# Nanobody variants against an actinomycete discoidin domain

The target is a discoidin domain-containing protein from Actinomycetes: MEAGTSHNGANAVDGNPGTRWSSAFADPQWISVDLGSVRRVNRVRLTWETAHARAYRVEISTDNTTWQTLHSTTTGDGGTDDIALSADARHVRVTGTQRATQWGYSLWELSVLGV

The starting nanobody, numbered sequentially rather than by an antibody scheme, is: QVQLQESGGGLVQAGGSLRLSCAASGNISSDDPFGWYRQAPGKEREFVAGIDGHRTFYADSVKGRFTISRDNAKNTVYLQMNSLKPEDTAVYYCAAYRRRSGEEYWGQGTQVTVSS

The two are predicted to dock like this:
């Protein structure tokens, strides 16, 4: 069963502080950011707490129903992940599929950056 | 350093209730999450309930029967267990995650035995 959280993306775009995330203590979990309109996304920056994802995907959508995976890893080590992208999207989602700890997926910051 | 001490376990009849306590000593803040886990003989340790700030989380097997709560003034986390079943028999462990350091702490466990 997939569980998730959706956030207004106004705070996560170009020069604004990113979105903080702490999930339920379960797999899978997701967080999505709604950018408000279709925008060019060039970068997603994730700053993990110690309670990070070992495996996760970064996904995009224009309609919040059809999703495309642009980045994935099964060897996440926490810290800061700076992910280069080149896509038009309204929604950006991080889906954790395996936690590295028994705590919730935890980000100090999720930022979506454009051109 | 943080130390966790569980208490409140014991023997109870099916359908009964128990309240577990996890007293934390040392430097731990109200922003640091706690969790309850349990391990039955021959099984892997499993998540039971968690608390992170105001949010609470429960394993499906205990949802509606167990309630986690926190008293920040006493630095203590509780697990109220109602409608207990024999399958709830396990050693129950408290755990805490200190966000600032990334360190994890575990208690020694308290036995809960539910008889028919």
């Amino acid at each position: 069963m997939e569980a998730g959280t959706s956030h207004n993306g106004a705070n996560a775009v170009d020069g604004n502080p990113g979105t903080r995330w702490s999930s339920a203590f379960a797999d899978p979990q997701w967080i999505s950011v709604d950018l408000g309109s279709v925008r060019r996304v060039n970068r997603v920056r994730l700053t993990w707490e110690t309670a990070h994802a070992r495996a996760y995907r970064v996904e995009i959508s224009t309609d919040n129903t059809t999703w495309q995976t642009l980045h994935s890893t099964t060897t996440g080590d926490g810290g800061t992940d700076d992910i280069a992208l080149s896509a038009d999207a309204r929604h950006v989602r991080v889906t954790g599929t395996q936690r590295a700890t028994q705590w919730g997926y935890s980000l100090w910051e999720l930022s979506v950056l454009g051109v | 350093q943080v130390q966790l001490q569980e208490s409140g376990g014991g023997l109870v009849q099916a359908g009964g209730s128990l309240r577990l306590s996890c007293a934390a000593s040392g430097n731990i803040s109200s922003d640091d999450p706690f969790g309850w886990y349990r391990q039955a003989p021959g099984k892997e340790r499993e998540f039971v309930a968690g608390i992170d700030g105001h949010r609470t989380f429960y394993a499906d097997s205990v949802k509606g029967r167990f309630t986690i709560s926190r008293d920040n003034a006493k630095n203590t986390v509780y697990l109220q267990m109602n409608s207990l079943k024999p399958e709830d028999t396990a050693v129950y462990y408290c755990a805490a995650y200190r966000r600032r350091s990334g360190e994890e702490y575990w208690g020694q466990g308290t036995q809960v035995t539910v008889s028919s």

All structures and effects on binding described here are computed predictions, and none comes from a laboratory measurement.

## CDR3 and the loops beside it

The first variant, Y97->R/G102->L in CDR3, is predicted to bind more weakly than the starting design, which serves as the reference. The binder's Y97 hydrogen-bonds to target E49 and the backbone of A51, and lies against T50, A51 and W103. Arginine forms a salt bridge with E49, hydrogen-bonds to T50 and still meets W103, but gives up A51. Leucine at binder position 102 rests on target T50, which glycine only grazes.

Elsewhere, binder D31, R55 and F57 gain contacts with target R20, T5 and S23 respectively, while framework Y37 loses its hold on target Q102. The new contacts may not make up for the lost ones, though the cost cannot be assigned to either swap.

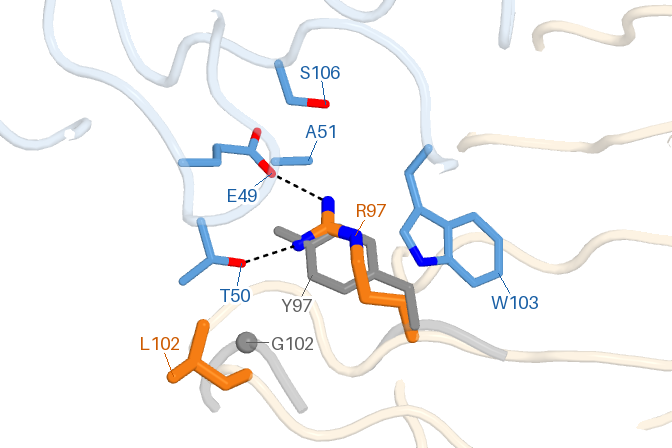
Y97->R/G102->L near target E49, T50, A51 and W103, with old side chains in gray, new ones in orange and target residues in blue. Throughout, dashed lines are the polar contacts of just the one model drawn; the text follows the consensus of the predictions, so the two can differ.

With P33->V/R55->Q, the modelled interaction gets much weaker. In the reference, P33 of CDR1 sits against target W103, and R55 of CDR2 hydrogen-bonds to the backbone of target S22. The variant cannot be placed on the target with confidence, so its contacts are unknown. Valine lacks proline's backbone constraint and glutamine has less reach than arginine, and either could matter.

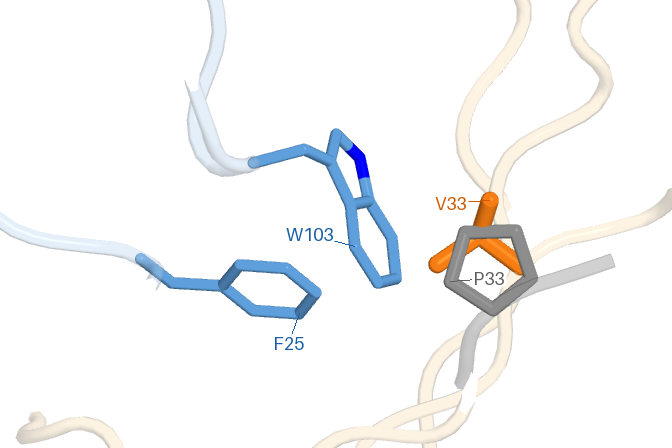
P33->V beside target F25 and W103.

## CDR2, the target's S22–F25 loop and accompanying swaps

F57->Y/E103->R comes out ahead in the prediction and becomes the reference. In CDR2, tyrosine covers target A24 and F25 as phenylalanine does, keeping the ring and adding a hydroxyl. Binder position 103, in CDR3, has no lasting contact with the target as either glutamate or arginine. These contacts do not explain the gain. The charge reversal might act on loop shape or overall electrostatics, but the two swaps share the credit.

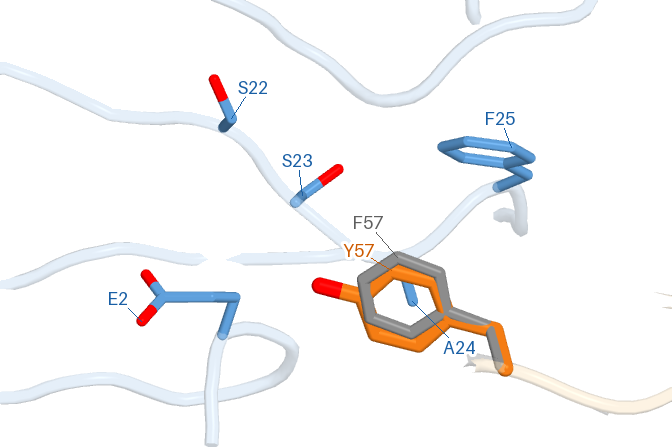
F57->Y beside target S22, S23, A24 and F25.

Y57->L/E104->D is expected to be a far weaker binder than this reference. Leucine still touches target A24 and F25, though without a flat aromatic face. The binder's E104 both hydrogen-bonds to target W103 and lies against it, whereas aspartate, one carbon shorter, keeps only the bond.

Nearby contacts shift too. Binder Y97 and R99 lose hydrogen bonds to target E49 and S22 respectively, both now bond to T50, and binder D31 pairs with target R20. A poorer fit against the target's two aromatic residues is a plausible cause.

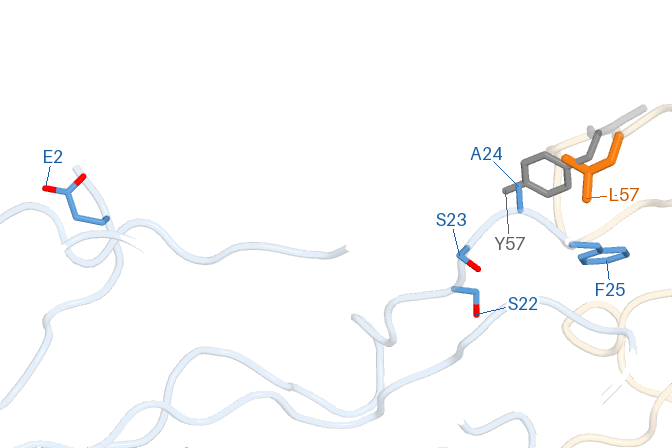
Y57->L beside target S22, S23, A24 and F25.

The pair Y57->G/R99->K is expected to reduce affinity sharply. No reliable binding position emerges. Glycine removes the whole side chain that covers target A24 and F25. In the reference, R99 of CDR3 lies along target E49, forms a salt bridge with it and hydrogen-bonds to S22, despite the like charge of target R20 close by. Lysine keeps the charge, but its single amino group may not serve both partners as arginine's broad guanidinium does.

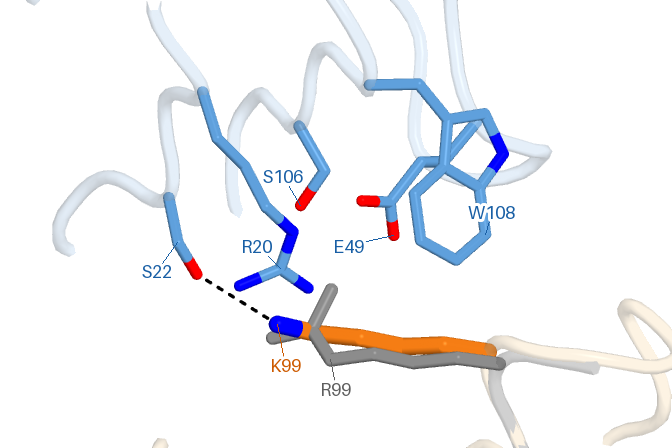
R99->K among target R20, S22, E49, S106 and W108.

F34->M/R103->E falls far behind in the prediction. The binder's F34, in CDR1, only brushes target F25 and W103, and its R103 holds no steady contact. The variant's placement is uncertain, and these sparse contacts do not account for so large a loss. An indirect effect, through the nanobody's own packing or its charge, is possible.

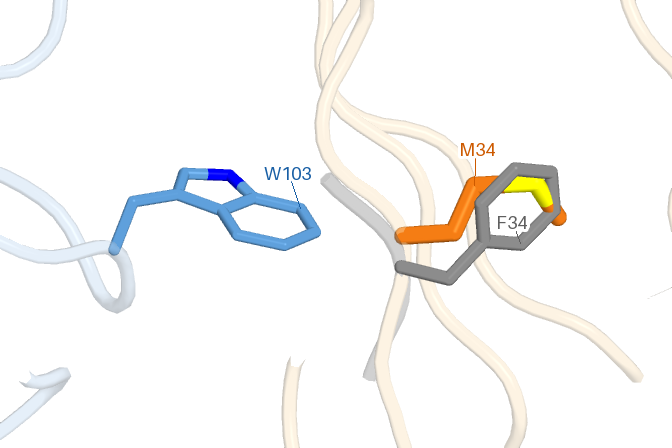
F34->M near target W103.

For R55->H/G102->L, the prediction is much weaker binding, with no dependable arrangement of the complex. Histidine is shorter than arginine and mostly neutral, so it may not reach the backbone of target S22. Leucine adds bulk beside target T50 and removes glycine's flexibility from CDR3. That same leucine allowed a defined complex in the first variant, although on a different background.

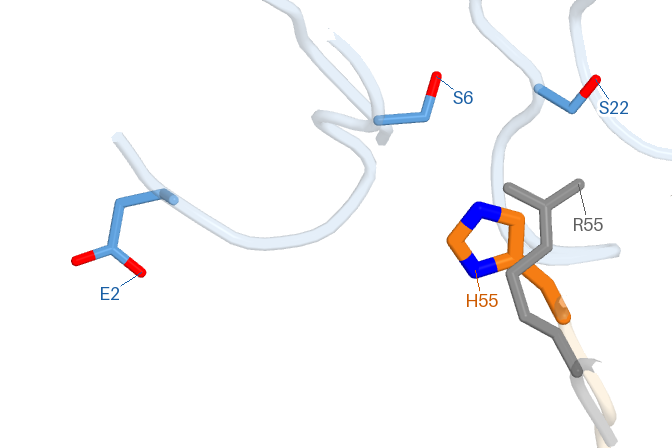
R55->H near target E2, S6 and S22.

Y57->Q/R99->K also makes the modelled interaction much weaker, and leaves the binding position unresolved. Glutamine puts a flexible polar chain where a ring meets target A24 and F25, and lysine again replaces the arginine that links target E49 and S22. Both variants containing lysine also remove the ring at binder position 57, so the effect of lysine alone is unknown.

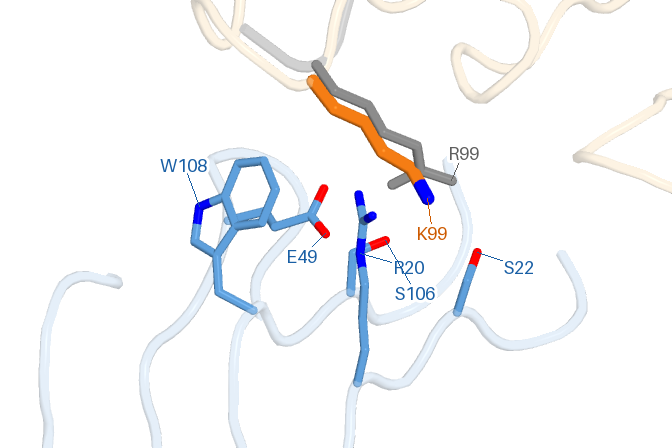
R99->K with target R20, S22, E49, S106 and W108 around it.

## Around target W103 and F25

The CDR3 variant G102->A/E104->M is predicted to bind far more weakly. Its contacts cannot be read with confidence. Alanine adds a methyl group where glycine skims target T50. Methionine has the length to lie along target W103, but lacks the carboxylate with which binder E104 hydrogen-bonds to it. Together with the aspartate variant, this suggests that the position may need both reach and a polar tip.

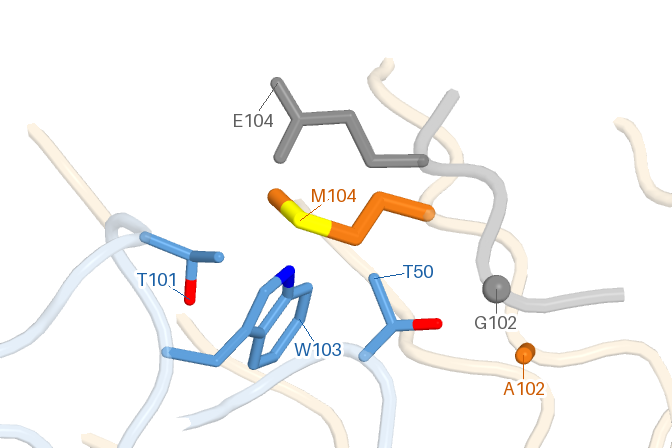
G102->A/E104->M near target T50, T101 and W103.

A96->V/Y97->I is expected to lower affinity greatly, and yields no trustworthy complex. The binder's A96 has only marginal contact with target W103, while Y97 in the current reference hydrogen-bonds to target E49 and rests against A51 and W103. Isoleucine offers neither a ring nor a polar group. Two adjacent beta-branched residues might also alter the base of CDR3.

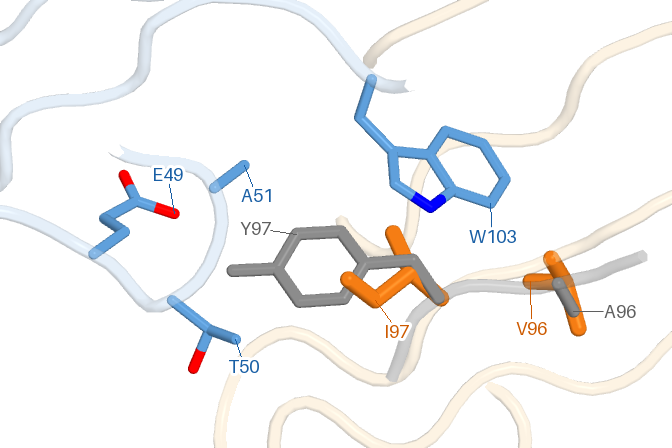
A96->V/Y97->I near target E49, T50, A51 and W103.

With Y57->W/Y97->W, the design comes out far behind in the prediction. The binder has no settled position on the target. Both sites stay aromatic, so a ring alone is apparently not enough. The larger indole may fit poorly against target A24 and F25, between target A51 and W103, or in both places.

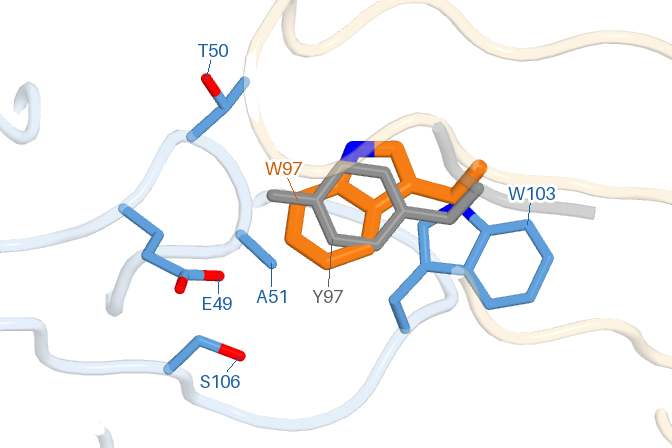
Y97->W near target E49, T50, A51, W103 and S106.

G50->S/E104->S is expected to be a much weaker binder, again without a credible placement. The binder's G50, in CDR2, just reaches target F25, and even a small side chain could crowd that ring. Serine at binder position 104 can form hydrogen bonds, but is probably too short to reproduce glutamate's contact with target W103.

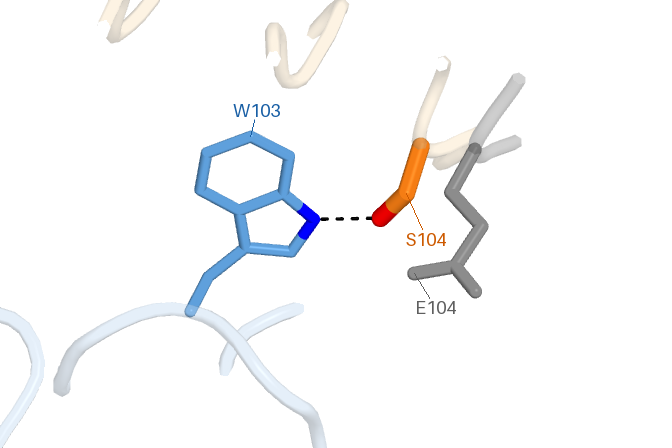
G50->S/E104->S, showing the serine at binder position 104 near target W103.

The modelled interaction gets weaker with F34->M/R55->N. Here the complex remains defined. Methionine brushes target F25 and W103 as lightly as phenylalanine does, and binder Y97 gains contact with target T50. Asparagine, however, loses R55's hydrogen bond to the backbone of target S22 and finds no stable replacement. That loss is the most visible explanation, and it fits the glutamine and histidine variants, although an effect of methionine cannot be excluded.

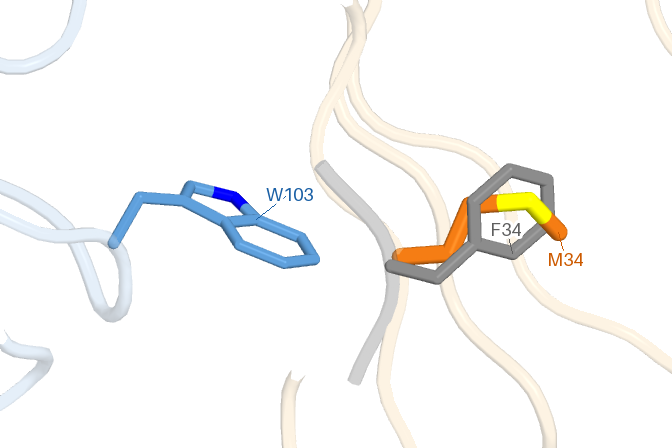
F34->M shown with target W103.

## Binder position 97 and its partners in the three CDRs

Y97->F/G102->S is predicted to bind much more weakly, and its orientation on the target is unclear. Phenylalanine keeps the ring but drops the hydroxyl that bonds to target E49, leaving a wholly nonpolar group at a partly polar site. Serine replaces the glycine next to target T50 and may restrict the loop. Either swap could be responsible.

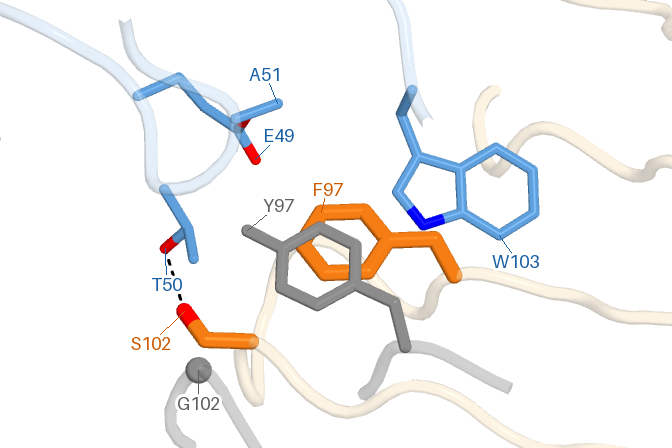
Y97->F/G102->S near target E49, T50, A51 and W103.

A large drop in affinity is expected from D52->E/Y97->Q. The prediction gives no firm structure for the complex. The binder's D52, in CDR2, sits against target F25, and glutamate's extra carbon may disturb that fit. Glutamine at position 97 can donate a hydrogen bond but has no ring to set against target W103.

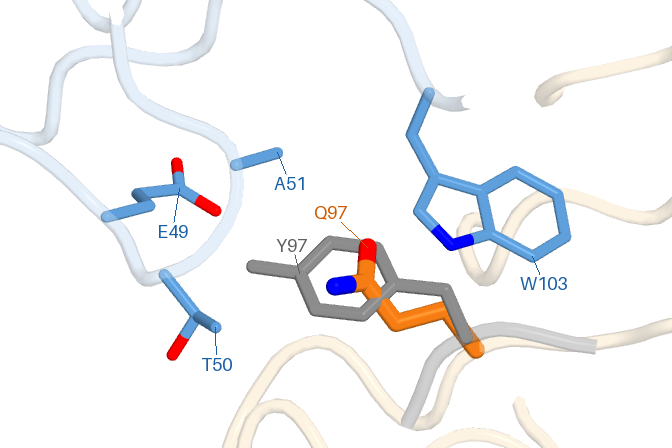
Y97->Q near target E49, T50, A51 and W103.

G35->S/Y97->H is predicted to bind more tightly and becomes the reference. In CDR1, G35 hardly reaches target W103, whereas serine lies against it and hydrogen-bonds to target Q102. Histidine keeps a ring against W103 and contacts target T50, giving up tyrosine's contact with A51 and its bond to E49. That bond is therefore dispensable, at least in this combination.

Binder Y37 also gains a hydrogen bond to target Q102, and binder D31 forms a salt bridge with target R20. The same bridge appears in two variants predicted to be weaker, so it does not guarantee a gain. Closer contact around target Q102 and W103 is a likely contributor, though neither swap is tested alone.

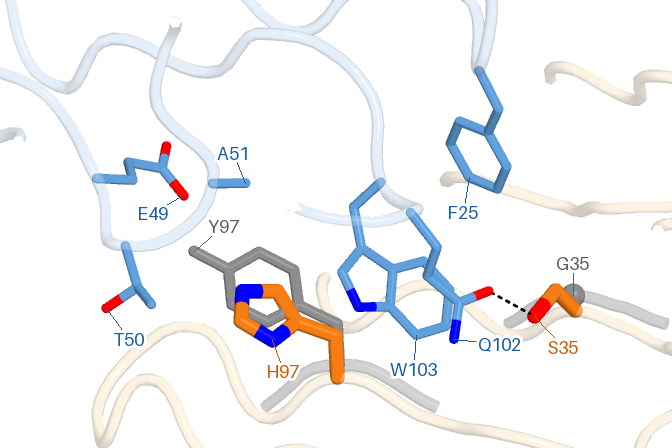
G35->S/Y97->H among target F25, E49, T50, A51, Q102 and W103.

## What the predictions favor

The best design overall carries G35->S/F57->Y/Y97->H/E103->R. It is expected to be a much stronger binder than the starting nanobody, and its interface is modelled with moderate confidence.

Its sequence is: QVQLQESGGGLVQAGGSLRLSCAASGNISSDDPFSWYRQAPGKEREFVAGIDGHRTYYADSVKGRFTISRDNAKNTVYLQMNSLKPEDTAVYYCAAHRRRSGREYWGQGTQVTVSS

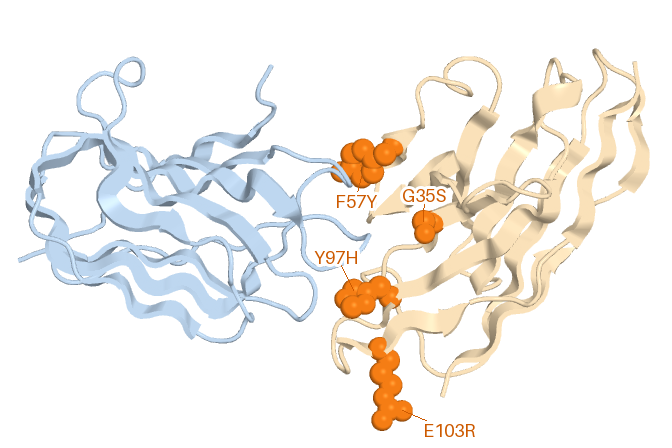
The whole final complex, with the target in pale blue, the binder in pale orange and the side chains that differ from the start as orange spheres.

The predictions favor a binder that fits closely around two aromatic loop residues of the target, W103 and F25. Every variant changes two positions, so preferences at single sites are inferences.

Target W103 is surrounded by binder P33, S35, A95, H97 and E104, while the neighboring target Q102 forms hydrogen bonds with binder S35, Y37 and E104. The favored side chains here are a small hydroxyl-bearing one at 35, a polar ring such as histidine or tyrosine at 97, and a long acidic one at 104. Target F25 is covered by binder F47, D52 and Y57, with a tyrosine-sized ring at 57 also meeting target A24.

Around these patches, the predictions favor arginine at binder position 55 to reach the backbone of target S22, and arginine at 99 to link target S22 and E49. Binder D31 adds a salt bridge to target R20. Arginine is also retained at binder position 103, with no direct contact to explain it.

The changes to avoid, on this evidence, are shortening binder R55 or E104, replacing the ring at 57 or 97 with a nonaromatic chain or tryptophan, and adding side chains at G50 or G102. Conservative swaps also call for caution, since lysine for R99 and glutamate for D52 appear only in variants predicted to bind far more weakly.